# Shaping a minibinder against DNA polymerase III subunit beta

The binder covers a largely helical surface on an alphaproteobacterial protein annotated as DNA polymerase III subunit beta. Leucine, phenylalanine and tyrosine project from this surface, alanine and glycine leave a low patch beside them, and lysine and glutamine form a polar edge.

Target sequence: MKAEEAIAVLRRNRALLESRGIRHAALFGSVARGEADEASDLDILIEFEPGAHVDLFTYAGVKQAVADLFSGRVDVVNKAALKEHLRQPVAAEAVYAF

Starting minibinder, 74 residues: SNISPEQAVKILLKDVPNFSIEQIIQLAIFILKHNLDKKLPDLFEKVAAADPELLEKVKKEEKEYIKRRKEENQ

Modelled complex:
């Protein structure tokens, strides 16, 4: 799937994702860099509303809701859970849908 | 949520390398609470690969939860 298509899907579903507590959603990884092949996952970065208390069950449901928007393999990552050495590289390549 | 506890565990196991000890313990307890004990070997394997000392803490919390659960059911 191309980055433009994935961004359009995320934007089209913004209200749903915001209702689940997502403030921002972006692409990162090989699709965002234009380097994706058939084996590449679609990497999606999400950011929750400030101060949101997201327990593990709610988090799992949110990840599934985002993944369900796409037909292929999707990896959904919480921005707040990024390891420190990944924060700047991911931020530099992120393509925000909203 | 619209997902089952088993689906939730499947999803969360992929993120274990990024979890804090508290989150890993919460996941272990969630597995036990929902009678998904067959998933514990997968959790222990992922924890052991990341940090063997963490595995011991997780197993201790599992045993304590099982003990408390038995006392409450008696």
């Amino acid at each position: 799937m191309k980055a433009e298509e994935a961004i359009a899907v995320l934007r089209r579903n913004r209200a749903l994702l915001e209702s689940r507590g997502i403030r921002h959603a972006a692409l990162f990884g090989s699709v965002a860099r234009g380097e994706a092949d058939e084996a590449s996952d679609l990497d999606i970065l999400i950011e929750f509303e400030p101060g949101a208390h997201v327990d593990l069950f709610t988090y799992a449901g949110v990840k599934q809701a985002v993944a369900d928007l796409f037909s292929g393999r999707v990896d959904v990552v919480n921005k707040a859970a990024l390891k420190e050495h990944l924060r700047q590289p991911v931020a530099a390549e992120a393509v925000y849908a909203f | 949520s619209n997902i089952s506890p088993e689906q939730a565990v499947k999803i969360l196991l992929k993120d274990v390398p990024n979890f804090s000890i508290e989150q890993i313990i919460q996941l272990a307890i969630f597995i036990l609470k929902h009678n998904l004990d067959k998933k514990l070997p997968d959790l222990f394997e992922k924890v052991a690969a990341a940090d063997p000392e963490l595995l011991e803490k997780v197993k201790k919390e599992e045993k304590e939860y099982i003990k408390r659960r038995k006392e409450e059911n008696q």

All structures and outcomes here are computed predictions, and none has been tested experimentally.

At the start, binder Ile3, Ile11 and Leu12 surround target Ala60. Binder Ala8 and Phe30 meet target Phe57, binder Phe19 rests against target Leu56, and binder Asp15 pairs with target Lys63. Every mutation is in the binder, and each design is compared with the best so far, called the reference, which is initially the starting sequence.

## Design 1

Under the mutations isoleucine 11 to threonine, proline 17 to serine and glutamine 26 to tyrosine, predicted affinity moves downward. Binder Ile11 lies against target Ala60, Lys63 and Gln64, whereas Pro17 and Gln26 only graze the target. The variant has no reliable bound structure. Smaller, polar threonine may cover the helix less well, but the three effects cannot be separated.

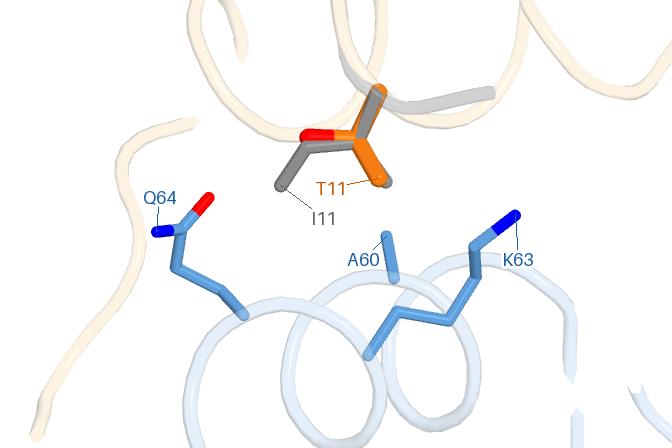
Isoleucine 11 to threonine, with the old side chain gray, the new one orange, and target Ala60, Lys63 and Gln64 blue. Here and below, any dashes link polar atoms that lie close in one sampled model; the discussion ignores those that don't recur across predictions.

## Design 2

According to the prediction, the leucine 12 to methionine variant binds worse than the reference. Binder Leu12 sits against target Leu56 and Ala60, and with methionine the binder's placement becomes uncertain. Both side chains are hydrophobic, so leucine's branched, less flexible shape probably matters.

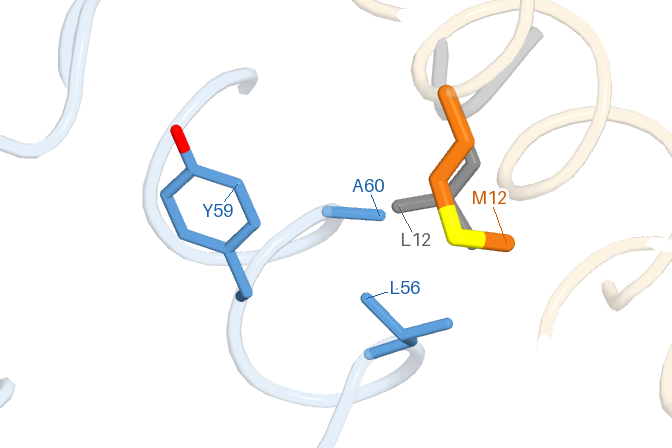
Leucine 12 to methionine, beside target Leu56, Tyr59 and Ala60.

## Design 3

As long as isoleucine 3 to valine, isoleucine 11 to valine and glutamine 26 to lysine are included together, the binder is expected to underperform the reference. Both isoleucines touch target Ala60 and Gln64, and valine, one carbon smaller, may fall short. Lysine also adds charge near target Leu56. No dependable complex emerges to distinguish these explanations.

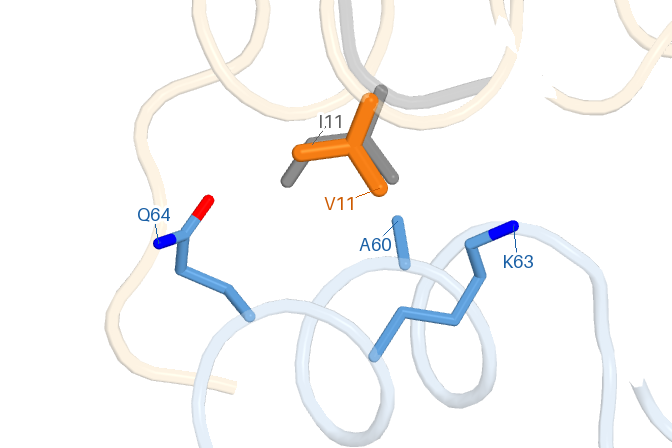
Isoleucine 11 to valine, beside target Ala60, Lys63 and Gln64.

## Design 4

Predicted binding with aspartate 15 to tyrosine worsens. Binder Asp15 forms a hydrogen bond with target Tyr59 and a salt bridge with target Lys63. Tyrosine is bulky and neutral, so it cannot keep the charge pair, which may be why the variant finds no well-defined position.

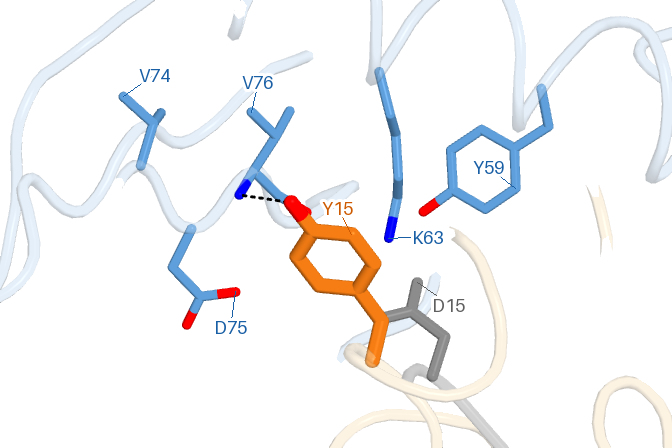
Aspartate 15 to tyrosine, near target Tyr59, Lys63 and Asp75.

## Design 5

With isoleucine 3 to alanine, the binder is predicted to rank below the reference. Binder Ile3 reaches from a loop to target Ala60, Gly61 and Gln64. The new contacts are uncertain, but a methyl group probably cannot fill the space above such small target residues.

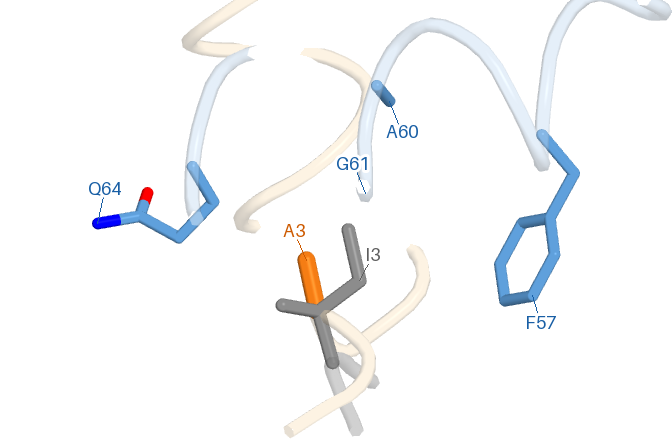
Isoleucine 3 to alanine, beside target Phe57, Ala60, Gly61 and Gln64.

## Design 6

The variant with proline 5 to aspartate and leucine 12 to tyrosine behaves in the prediction as a compromised binder. Binder Pro5 only brushes target Phe57, while binder Leu12 fits against target Leu56 and Ala60. A tyrosine ring may crowd that space, although the complex is too uncertain to show this and the aspartate may contribute.

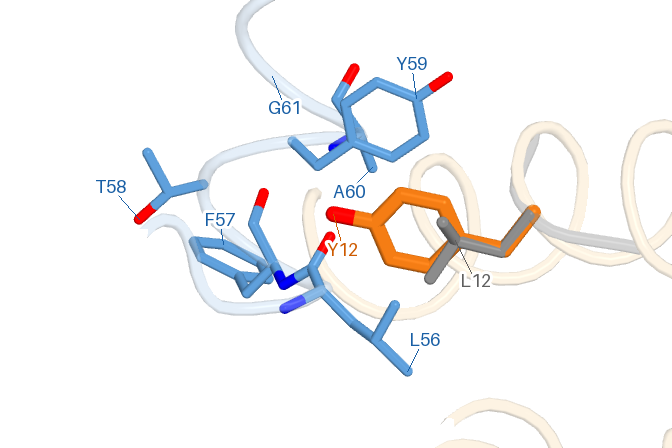
Leucine 12 to tyrosine, laid onto the reference pose near target Leu56, Phe57, Tyr59 and Ala60.

## Design 7

Under isoleucine 3 to threonine and proline 17 to phenylalanine, computed affinity falls. No convincing bound arrangement appears. Like alanine, threonine offers less hydrocarbon to target Ala60 and Gly61. Replacing binder Pro17, which skims target Lys83, also removes a backbone constraint, so either mutation could be responsible.

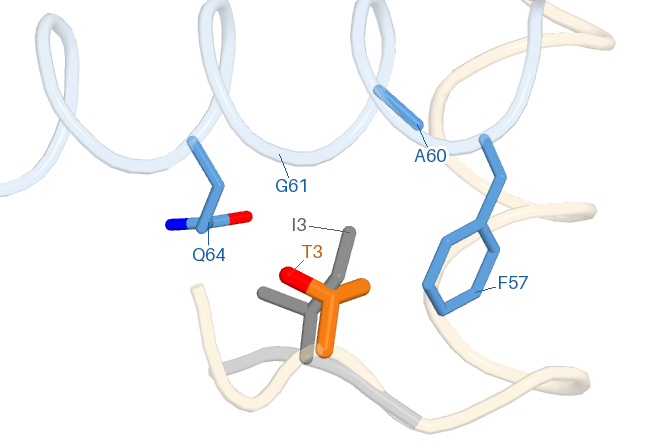
Isoleucine 3 to threonine, beside target Phe57, Ala60, Gly61 and Gln64.

## Design 8

According to the prediction, the variant with isoleucine 11 to tyrosine, proline 17 to phenylalanine and leucine 27 to isoleucine binds worse than the reference. Of the original residues, Ile11 engages the target most, with Pro17 and Leu27 only just reaching target Lys83 and Leu56, respectively. Tyrosine may fit poorly against the target helix, but the variant cannot be placed reliably and no mutation is isolated.

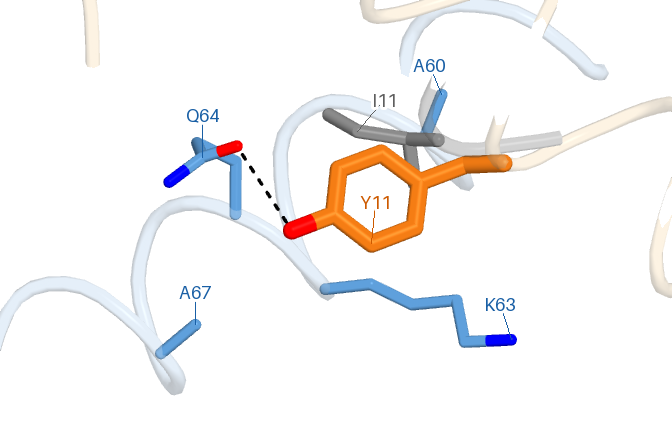
Isoleucine 11 to tyrosine, near target Ala60, Lys63, Gln64 and Ala67.

## Design 9

As long as it carries both isoleucine 3 to leucine and leucine 12 to histidine, the binder is expected to trail the reference. Its bound position is unresolved. The first mutation preserves size and hydrophobicity, whereas the second brings a polar ring to target Leu56 and Ala60. Histidine is therefore the likelier cause, consistent with the sensitivity seen in design 2.

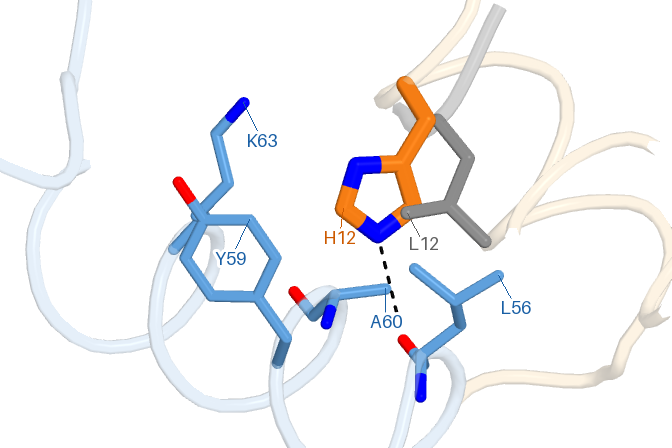
Leucine 12 to histidine, beside target Leu56, Tyr59, Ala60 and Lys63.

## Design 10

Predicted binding with glutamine 23 to threonine improves. Binder Gln23 hardly reaches target Leu56, while Thr23 settles against target Ala81. Elsewhere, binder Leu12 and Phe19 gain contact with target Tyr59, and binder Asn18 forms a backbone-to-backbone hydrogen bond with target Lys83. In exchange, binder Ile11 leaves target Gln64 and binder Phe19 leaves target Leu56.

The shorter side chain appears to let the binder reseat itself toward the target's Ala81 and Lys83. This design becomes the reference, carrying Thr23 forward.

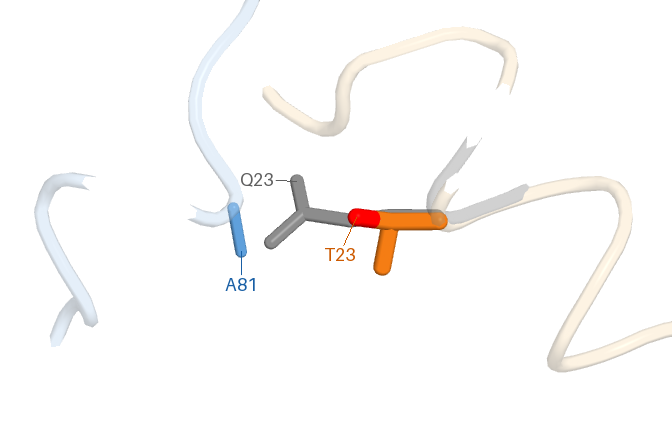
Glutamine 23 to threonine beside target Ala81, with the old binder laid onto the new pose.

## Design 11

With aspartate 15 to glutamate and phenylalanine 19 to glutamine, the binder is predicted to rank far below the reference. Binder Asp15 pairs with target Lys63 but also lies near negatively charged target Asp75, and a longer acid may upset that balance. Glutamine removes the aromatic ring covering target Tyr59 and Ala81. Either could explain why the variant lacks a trustworthy bound structure.

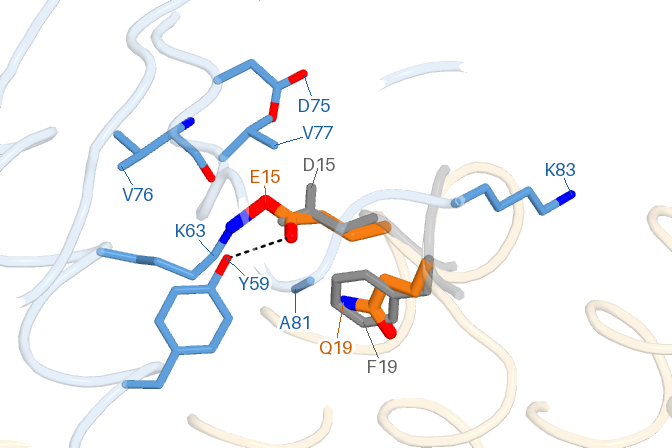
Aspartate 15 to glutamate and phenylalanine 19 to glutamine, near target Tyr59, Lys63, Asp75 and Ala81.

## Design 12

The variant with proline 5 to isoleucine, aspartate 15 to alanine and serine 20 to arginine is modelled as a severely compromised binder. In the reference, binder Pro5 rests on target Phe57, and the backbones of binder Ser20 and target Ala81 share a hydrogen bond. Alanine cannot form the salt bridge to target Lys63, and arginine may be repelled by target Lys83 and Arg87. With no reliable complex, each mutation's share remains unknown.

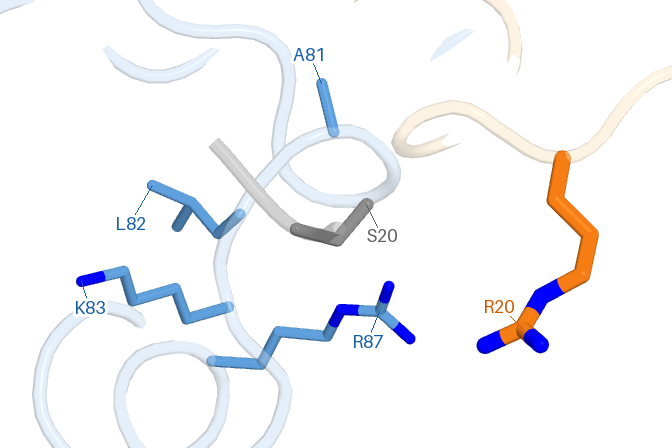
Serine 20 to arginine, laid onto the reference pose near target Ala81, Leu82, Lys83 and Arg87.

## Design 13

Under alanine 8 to threonine and isoleucine 21 to glutamate, predicted affinity moves sharply upward. Binder Ala8, in the first helix, only grazes target Phe57 and Ala60, whereas Thr8 fits against both and reaches target Leu56. Its branched side chain plausibly fills a gap.

Binder position 21, in the second helix, makes no lasting target contact before or after, although an indirect benefit from glutamate cannot be excluded. Both mutations enter the reference.

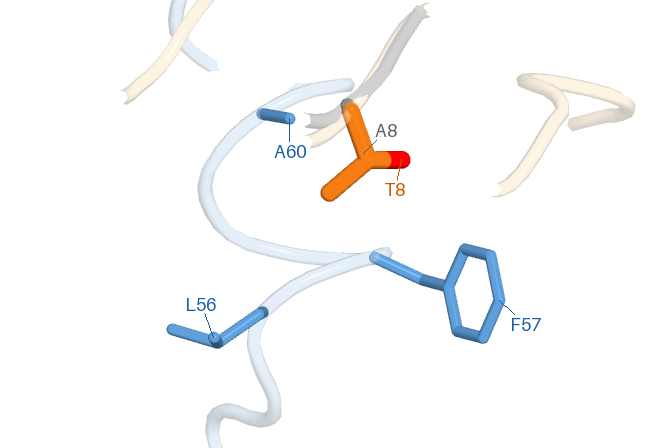
Alanine 8 to threonine, beside target Leu56, Phe57 and Ala60.

## Design 14

According to the prediction, the histidine 34 to alanine variant binds worse than the reference. Binder His34, in the second helix, leans on target Phe57, while alanine makes no steady contact. Binder Gln26 also loses its hold on target Leu56. The histidine ring probably helps enclose Phe57 and steady this helix against the target.

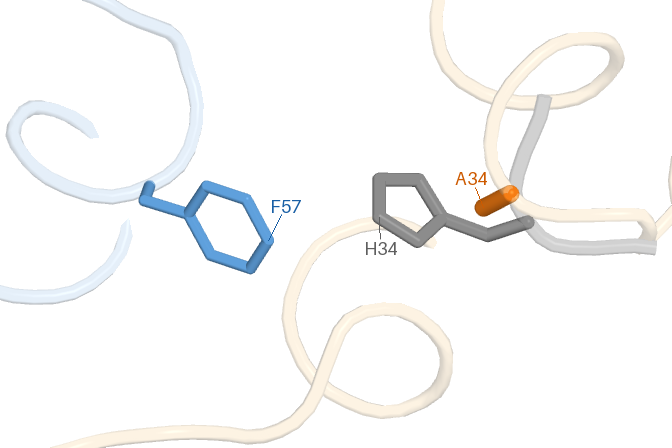
Histidine 34 to alanine, beside target Phe57.

## Design 15

As long as isoleucine 24 to alanine and lysine 46 to arginine are both present, the binder is expected to fall far short of the reference. Neither position touches the target steadily, before or after. Yet binder Ile3, Gln26 and His34 lose contact with target Gly61, Leu56 and Phe57, respectively, while binder Asp15 gains a hydrogen bond to target Tyr59. The effect seems indirect, perhaps because Ile24 supports the binder's own fold.

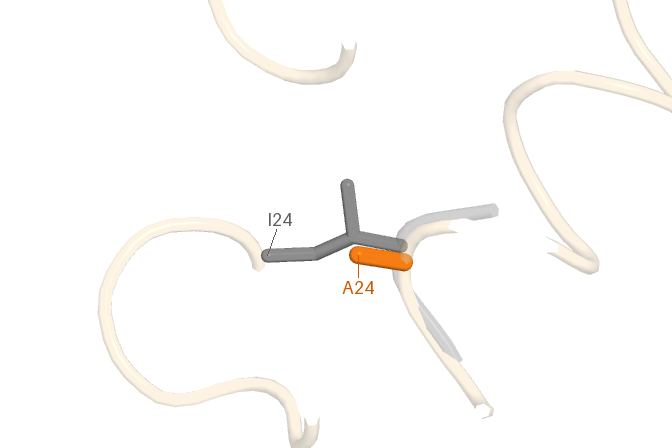
Isoleucine 24 to alanine, with no target residue close enough to draw.

## Design 16

Predicted binding with isoleucine 3 to leucine, leucine 32 to alanine and aspartate 37 to serine improves. Binder Leu3 keeps contact with target Ala60 but gives up target Gly61, and the other two positions have no steady target contact in either form. The contacts do not explain the gain. Leucine is at least tolerated here, which supports suspecting histidine in design 9. All three mutations enter the reference.

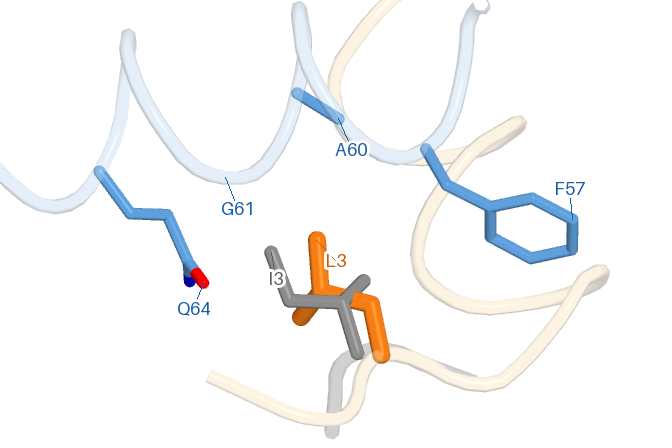
Isoleucine 3 to leucine, near target Phe57, Ala60, Gly61 and Gln64.

## Design 17

With glutamine 26 to lysine, alanine 28 to glycine and glutamate 56 to lysine, the binder is predicted to rank far below the reference. Binder Gln26 lies against target Leu56, which its lysine replacement scarcely reaches. Binder positions 28 and 56 have no steady target contact, but glycine may loosen the second helix, and the charge reversal may disturb the fourth. These effects are not separated.

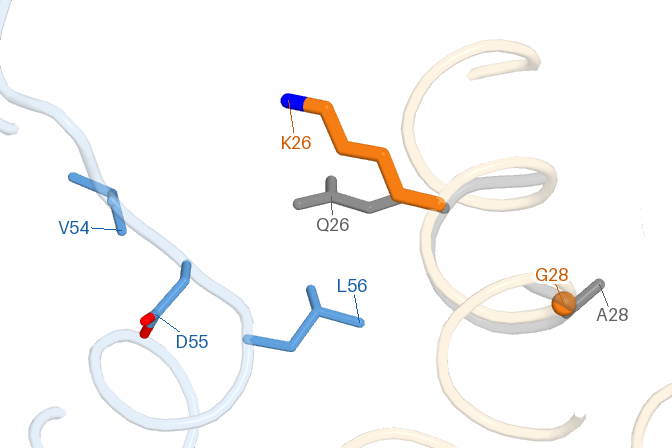
Glutamine 26 to lysine and alanine 28 to glycine, near target Val54, Asp55 and Leu56.

## What the target asks of a binder

Design 16 is the best overall and is predicted to bind far better than the start, in a confidently modelled complex. Its new residues are Leu3, Thr8, Glu21, Thr23, Ala32 and Ser37.

Final sequence: SNLSPEQTVKILLKDVPNFSEETIIQLAIFIAKHNLSKKLPDLFEKVAAADPELLEKVKKEEKEYIKRRKEENQ

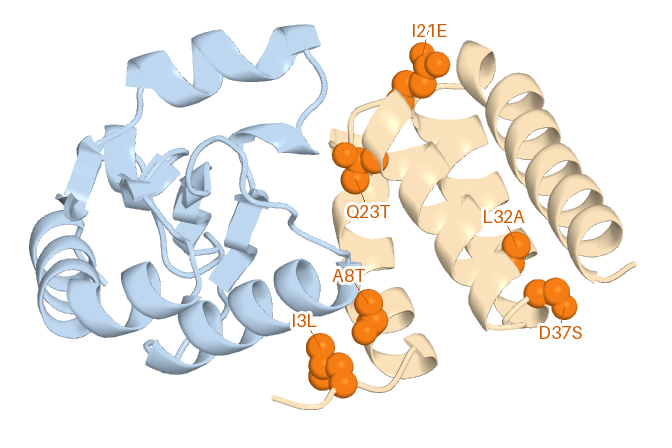
The final complex, with the target pale blue, the binder pale orange and side chains that differ from the start as orange spheres.

The predictions favor a close fit around target Leu56, Phe57 and Ala60. On the binder, this means a large aliphatic residue at position 3, leucine at 12 and the histidine ring at 34. Combined mutations also point to threonine at 8 and isoleucine at 11. Binder Pro5, Gln26, Leu27 and Phe30 complete the cover.

Beside this patch, the predictions favor binder Asp15 opposite target Lys63, compact Thr23 against target Ala81 and, less certainly, aromatic Phe19 over target Tyr59. Backbone hydrogen bonds from binder Pro17, Asn18 and Ser20 secure the target's Ala81 to Lys83 stretch, and binder Asp51 adds a salt bridge to that lysine.

The predictions disfavor shrinking binder positions 3 or 34, reshaping 12 and removing the charge at 15. They also counsel care with mutations that might loosen the second helix, because residues that never steadily touch the target can still affect those that do.